Mutations in a minibinder against a Stenotrophomonas SMI1/KNR4 family protein

The starting design is a 93-residue minibinder that rests several strands and its N-terminal loop against an SMI1/KNR4 family protein from Stenotrophomonas. All structures and binding outcomes here are computed predictions, with no affinity measurements behind them.

Target sequence: MPQCVDDLIYVIRPYWHPSHNRPSQGLGPLEEALGRALPTDLKAFLLWSGGGQGCFPEGYMQLWEPAAIVPLNQGYQVQRYLGPDVVGFGTDGGPTLLALDYRTGLSPTVAAVDLGDLDTSCMKEVAPDFSTLLRKYLSGDITNRNLFP

Starting design: GIPNPPPVFKRKKDGSIRGVLVFQGDKEEVSEEDIEEAVEIAKEIFEYFKNGEPIPEELLNKFREHIPKASVHFDDDRLEIIFPEISIYVNLN

Predicted structure:
Amino acid sequence: MPQCVDDLIYVIRPYWHPSHNRPSQGLGPLEEALGRALPTDLKAFLLWSGGGQGCFPEGYMQLWEPAAIVPLNQGYQVQRYLGPDVVGFGTDGGPTLLALDYRTGLSPTVAAVDLGDLDTSCMKEVAPDFSTLLRKYLSGDITNRNLFP
Amino acid sequence: GIPNPPPVFKRKKDGSIRGVLVFQGDKEEVSEEDIEEAVEIAKEIFEYFKNGEPIPEELLNKFREHIPKASVHFDDDRLEIIFPEISIYVNLN
């Protein structure tokens, strides 16, 4: 596990509730189905957490379990509405999708968008990467109130 | 199994409405009878949303019994039920 992910897990542990739905074959099958590599920090976190939820002081998020990522992207039709370079990985526990945005390169940023209005013009970049998303939840820079106007 | 996410319903700025329901069942095959019943249940669900009423949980459970894995997309007067292999479109007017 990368050193910076271990540090992240340590500081968020009081607020994070893992689902422990870890895939027995690692995340290779998921990446194959997505047709792209997941960022290293999200991949390490998923292998540890197997999905879960963050109950932060002013924010809440759900991280989908690895087995749910492809089915939920299909169910919400994320790629149909937002294109092939956007991959959902969680929510704010309500109508806000959290997604990896690969539109500018292999190292995706994190975007938020209303599941009832999946349109690229409605996407908002909320963090440069997954680790920073979690650190912003921890610090209160992201809350459920300000994640999406 | 994979839990179903909460329903999403929104009234957009132009006055149009949108709803999304995602079902993660484990039933392997869907018959034409299942599809017909699911369409009727989906129309009923949409009427609750259009009227600003809470959707009865029993109605969502009836839909789940017919449709193991699918999504339902509501747009004003149009309903789309999306399965892994096919999509079904219904005009509600």

The binder's Ile2 lies against the target's Ala68, and its Pro5, Val20, Val22 and Gln24 cover a helical patch formed by the target's Leu72, Gly75 and Tyr76. The binder's Ser71 and His73 hydrogen bond to the backbone of that Gly75. Nearby, the binder's Ile82 touches the target's Gln77, and the binder's Glu80 forms a salt bridge with the target's Arg80. The binder's Val8, Lys10, Lys12 and Arg18 meet the target's Asp114 to Asp117 stretch, with the lysines pairing with the aspartates.

Each trial changes the best design so far, called the reference, and is compared with it. Mutations are always in the binder, and the starting design is the initial reference.

Trial 1, H66A, is predicted to be very harmful. His66 sits in the binder's second helix and has no lasting contact with the target, yet with alanine there the complex has no dependable pose. The contacts do not explain this, although the histidine may support the binder's own fold.

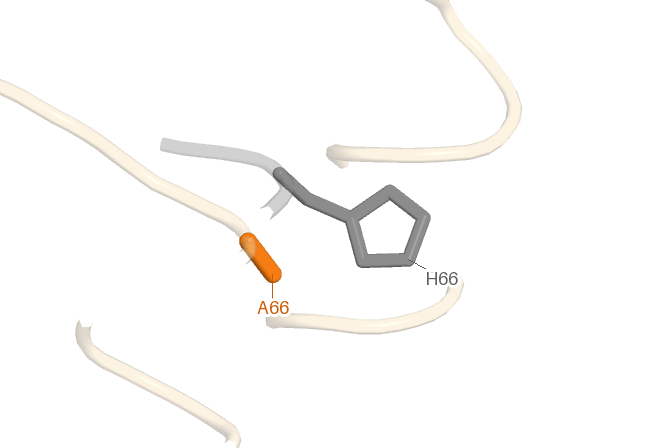
H66A, with no target residue close enough to draw; close-ups show the old side chain in gray, the new one in orange and target residues in blue. In every panel, a dashed line is a polar contact in that particular model; some don't hold up in repeat predictions, and the text doesn't count them.

Trial 2, E80L, comes out far behind in the prediction. Glu80, on the binder's fourth strand, pairs with the target's Arg80 in the reference. Leucine has similar bulk but no charge to offer the arginine, and the variant cannot be placed confidently. Loss of the salt bridge is the likely cause.

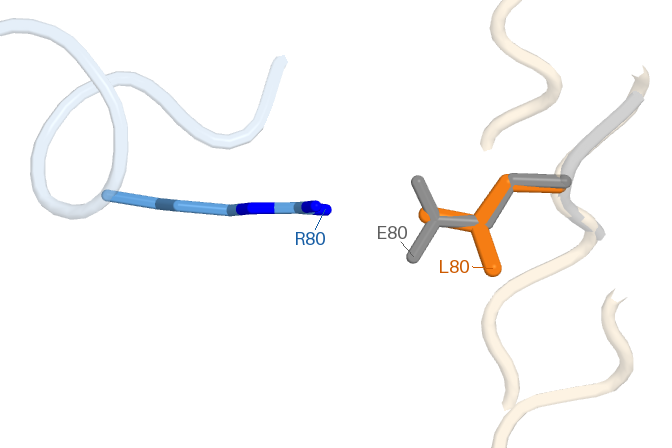
E80L near the target's Arg80, with the variant laid onto the earlier design's pose.

Trial 3 makes E80K, which is predicted to diminish binding sharply. Lysine keeps a long, flexible side chain but reverses the charge, so the salt bridge to the target's Arg80 would give way to two positive groups side by side. No reliable arrangement of the complex emerges.

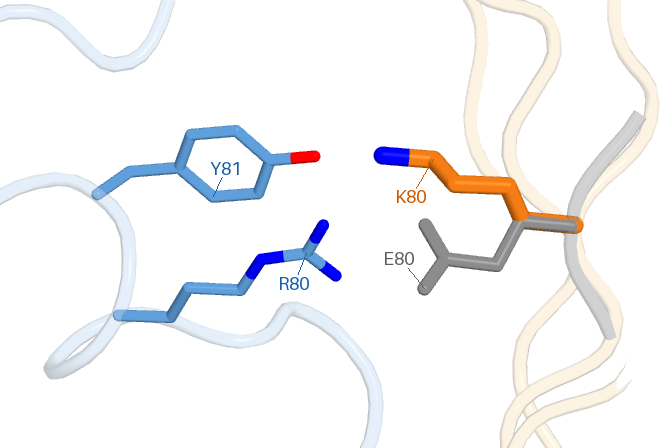
E80K with the target's Arg80 and Tyr81, the variant overlaid on the earlier design's pose.

In trial 4, P5I is predicted to be strongly harmful. Pro5, in the binder's N-terminal loop, rests on the target's Leu72 and Tyr76, whereas the isoleucine variant finds no settled position on the target. Both residues are nonpolar, which suggests that the compact proline ring, or the restraint it puts on the loop's backbone, is what suits this spot.

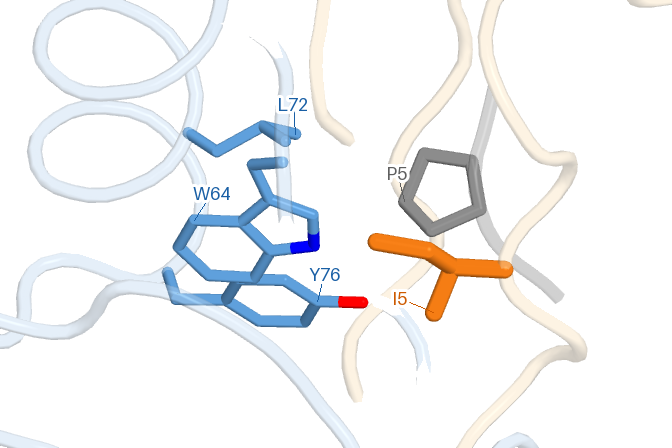
P5I alongside the target's Trp64, Leu72 and Tyr76.

With V20M, trial 5 comes out a long way behind in the prediction. Val20 projects from the binder's second strand onto the target's Tyr76, and methionine leaves the binding mode uncertain. Valine is short, branched and well suited to a strand, so the longer, more flexible side chain may fit poorly against the tyrosine ring.

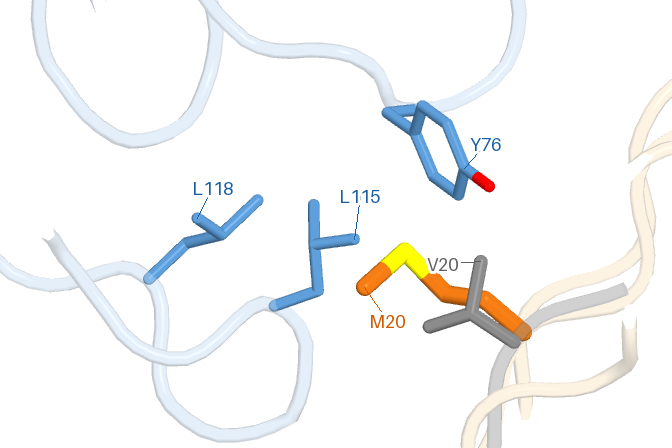
V20M among the target's Tyr76, Leu115 and Leu118.

Trial 6, R18Q, is predicted to diminish binding greatly. Arg18, also on the second strand, lies against the target's Gly116, in a stretch flanked by Asp114 and Asp117. The glutamine variant has no trustworthy pose. Glutamine is still polar, but it gives up arginine's reach, flat guanidinium group and positive charge, any of which could matter beside this acidic loop.

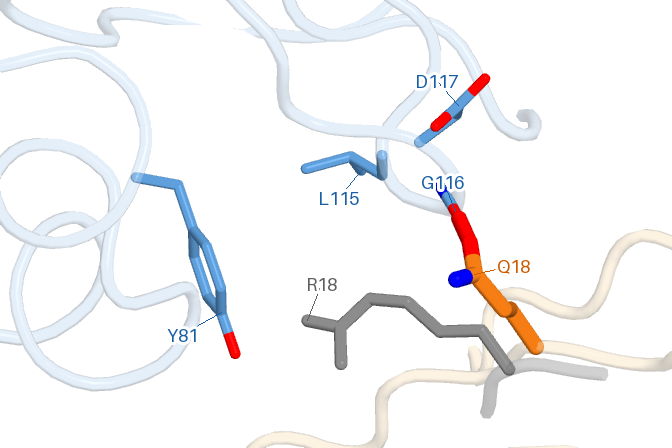
R18Q facing the target's Tyr81, Leu115, Gly116 and Asp117.

The mutation in trial 7 is Q24E, and it is predicted to be very harmful. Gln24 sits in a binder loop and leans on the target's Leu72. Glutamate has almost the same shape, but the complex no longer takes a well-defined form. A plausible reason is the cost of drawing a charged group out of water and holding it against a nonpolar side chain.

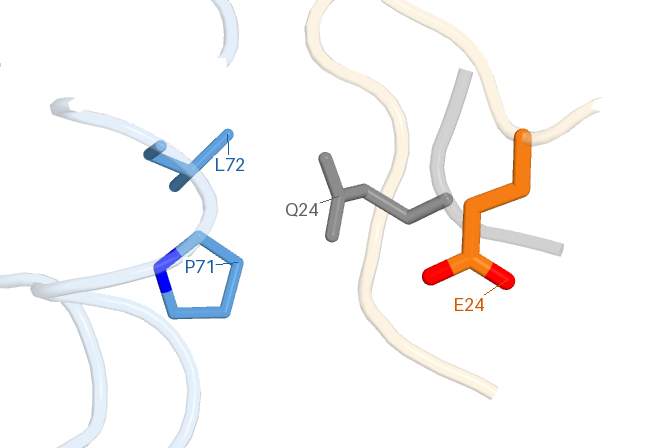
Q24E next to the target's Pro71 and Leu72.

Trial 8, P3R, comes out behind in the prediction. Pro3 belongs to the binder's N-terminal loop and makes no persistent target contact, and with arginine the placement of the binder is in doubt. No lost contact accounts for the result. The proline may help hold the neighboring Ile2 and Pro5 in position.

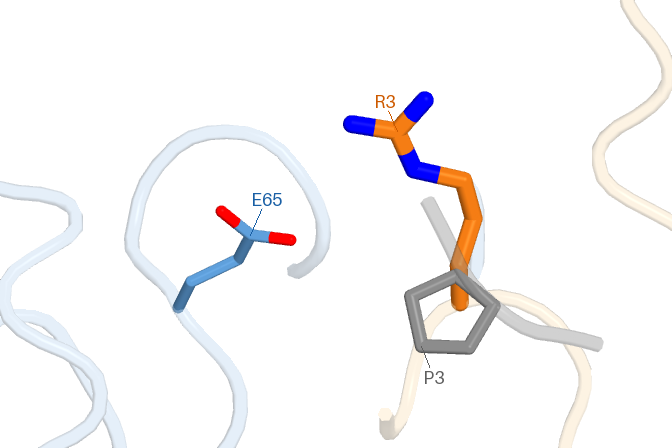
P3R and the target's Glu65.

Trial 9 introduces R18E, which is predicted to diminish binding severely. The reference's contact between the binder's Arg18 and the target's Gly116 gives way to a complex with no convincing pose. Glutamate is shorter than arginine and brings a negative charge toward the target's aspartates, so repulsion probably adds to the cost of removing the arginine.

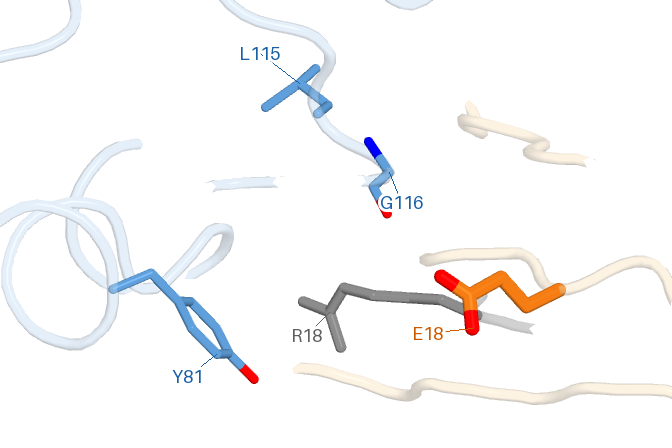
R18E with the target's Tyr81, Leu115 and Gly116.

In trial 10, E80D is predicted to be highly harmful. Aspartate keeps the negative charge that the binder's Glu80 presents to the target's Arg80, but it is one methylene shorter, and the variant fails to dock with confidence. The salt bridge appears to depend on reach as well as charge.

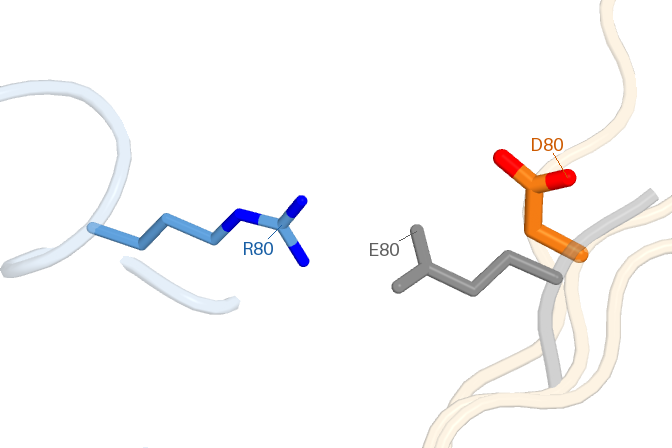
E80D opposite the target's Arg80.

Trial 11, E80S, comes out far behind in the prediction. Serine can form hydrogen bonds, but it is small and neutral, an unlikely stand-in for a carboxylate that extends to the target's Arg80. Where the reference has a salt bridge, the variant has no dependable interface. The starting design is still the reference.

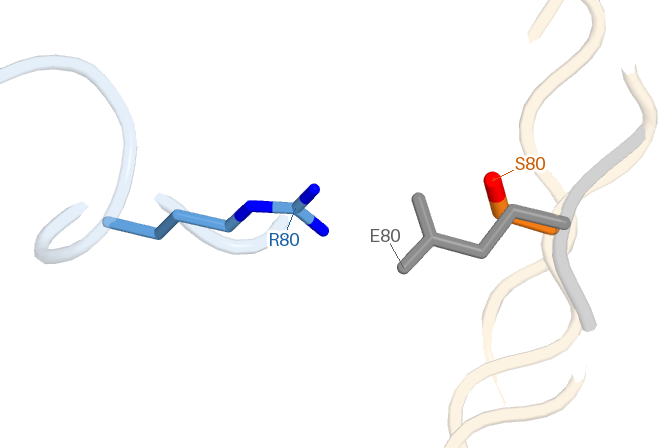
E80S near the target's Arg80, with the variant placed on the earlier design's pose.

Trial 12 makes Q24M, which is predicted to boost binding greatly. Where the binder's Gln24 touches only the target's Leu72, Met24 lies across both Pro71 and Leu72. The binder's Ile2 also picks up a contact with the target's Ala67. Methionine is close to glutamine in length but has a nonpolar end, which probably suits this hydrophobic helix surface. Together with Q24E, this suggests that the position rewards lower polarity. Q24M is carried forward in the new reference.

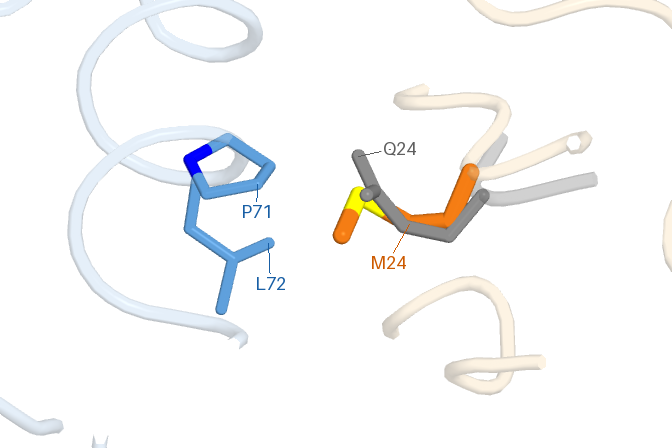
Q24M beside the target's Pro71 and Leu72.

Trial 13, V39I, is predicted to be harmless, ending about level with the reference. The position is in the binder's first helix, and neither valine nor isoleucine has a regular contact with the target. An extra methylene away from the interface seems to make little difference, and the mutation is not kept.

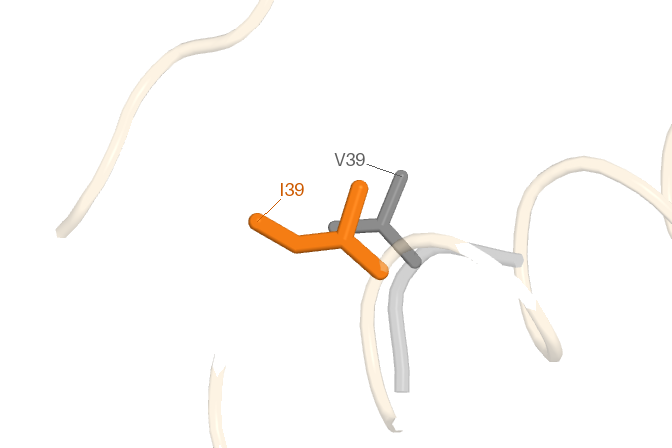
V39I, with no target residue near enough to be shown.

With R18F, trial 14 comes out far behind in the prediction. Phenylalanine lies against the target's Gly116 just as the binder's Arg18 does, so merely covering the glycine is apparently not enough. The ring is large and flat but carries no charge and donates no hydrogen bonds, which may make it a poor partner for the polar loop.

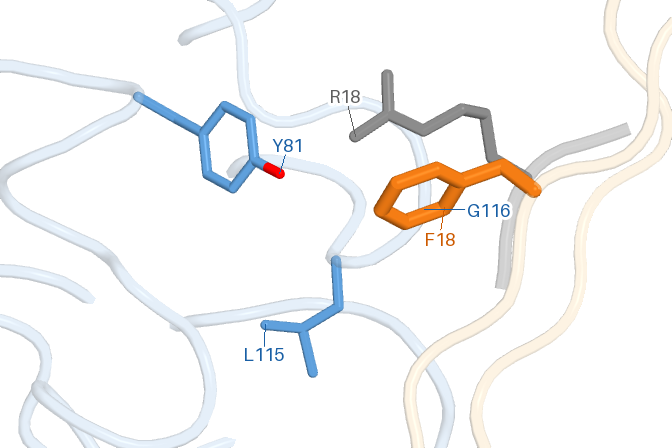
R18F with the target's Tyr81, Leu115 and Gly116 around it.

Trial 15 applies E80D to the reference containing Met24, and it is predicted to diminish binding sharply. The binder's Glu80 pairs with the target's Arg80, while Asp80 holds no steady contact with the target at all. This supports the idea that aspartate is too short, and shows that the better packing at position 24 does not make up for it in the prediction.

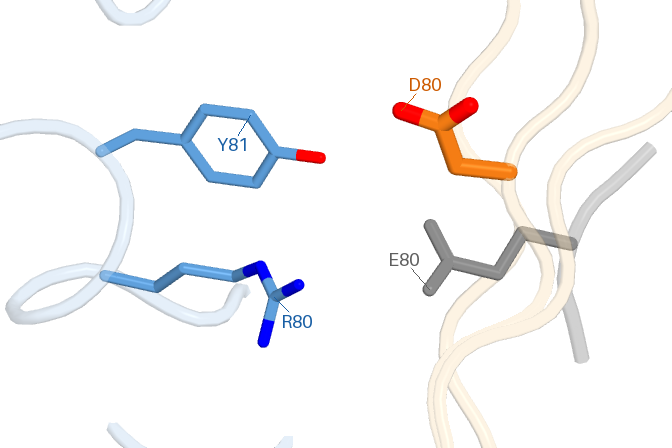
E80D with the target's Arg80 and Tyr81.

In trial 16, R18K is predicted to be harmful. The binder's Arg18 rests on the target's Gly116, whereas lysine only grazes Gly116 and Asp117. The setback is milder than with phenylalanine on the same reference, so positive charge probably counts for something. Lysine's small amino group still seems unable to replace the broad, hydrogen-bonding end of arginine.

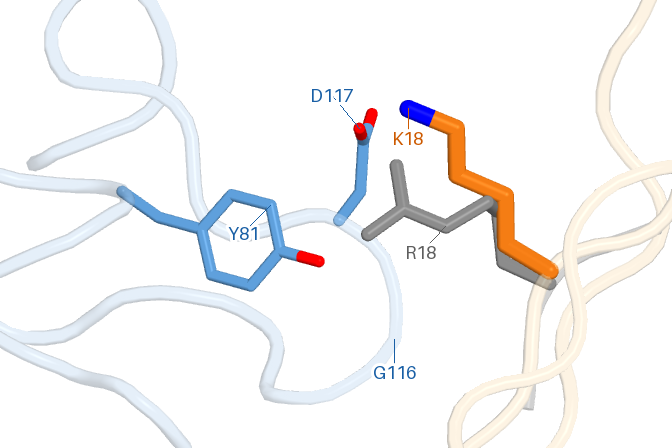
R18K near the target's Tyr81, Gly116 and Asp117.

Trial 17, I86E, is predicted to be helpful. Position 86 is on the binder's fifth strand, and neither isoleucine nor glutamate stays in contact with the target, so the contacts leave the gain unexplained. An indirect effect through the binder's surface polarity or overall charge is possible. I86E is kept in the new reference.

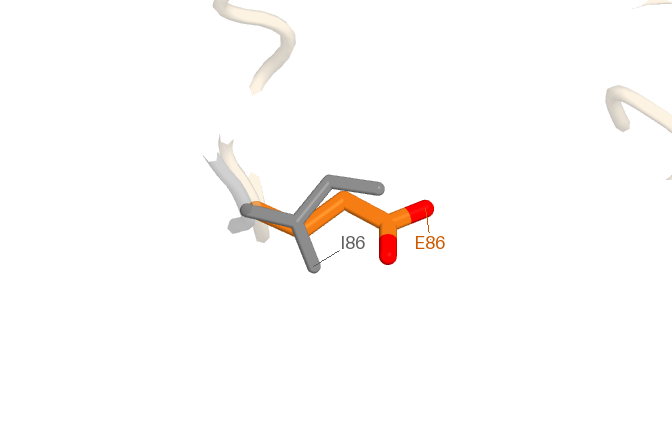
I86E, with no target residue within drawing range.

The best design overall is Q24M/I86E, which comes out far ahead of the starting design in the prediction and has a confidently modelled interface.

Final design: GIPNPPPVFKRKKDGSIRGVLVFMGDKEEVSEEDIEEAVEIAKEIFEYFKNGEPIPEELLNKFREHIPKASVHFDDDRLEIIFPEESIYVNLN

Most of the original contacts remain. The binder's Met24 covers the target's Pro71 and Leu72, and its Ile2 now touches the target's Glu65, Ala67 and Ala68. The binder's Arg18 both hydrogen bonds to the target's Tyr81 and lies against it, while staying on Gly116. The binder's Lys10 pairs with the target's Asp114 and Lys12 with Asp117.

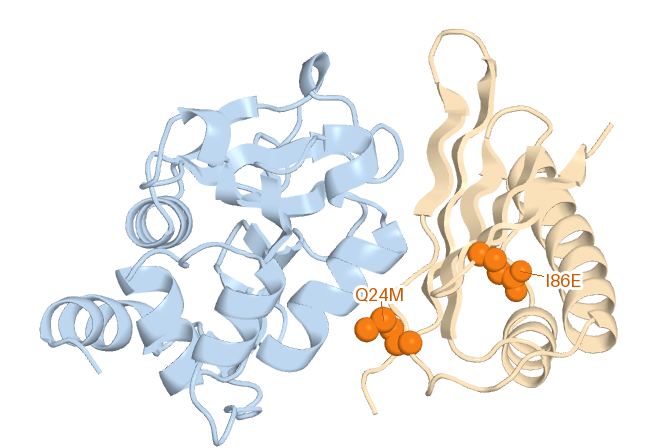
The whole final complex, with the target in pale blue, the binder in pale orange and the side chains that differ from the start as orange spheres.

For this target, the predictions favor closely fitted nonpolar side chains over the helical patch from Pro71 to Tyr76: methionine at binder position 24, proline at 5 and valine at 20. They disfavor a negative charge at 24, isoleucine at 5 and the longer methionine at 20. The binder's Ile2, Val8, Val22 and Ile82 add packing, Ser71 and His73 hydrogen bond to the backbone of the target's Gly75, and Lys10 and Lys12 meet its aspartates, though no trial tests these positions.

Around that patch, the predictions favor two specific charged side chains. Binder position 80 needs a glutamate to reach the target's Arg80, and position 18 needs an arginine beside the target's Tyr81 and Gly116. Even aspartate and lysine, which keep the respective charges, are best avoided, as are the neutral and oppositely charged replacements tried. Away from the direct contacts, the predictions favor keeping the binder's Pro3 and His66 and placing glutamate at position 86.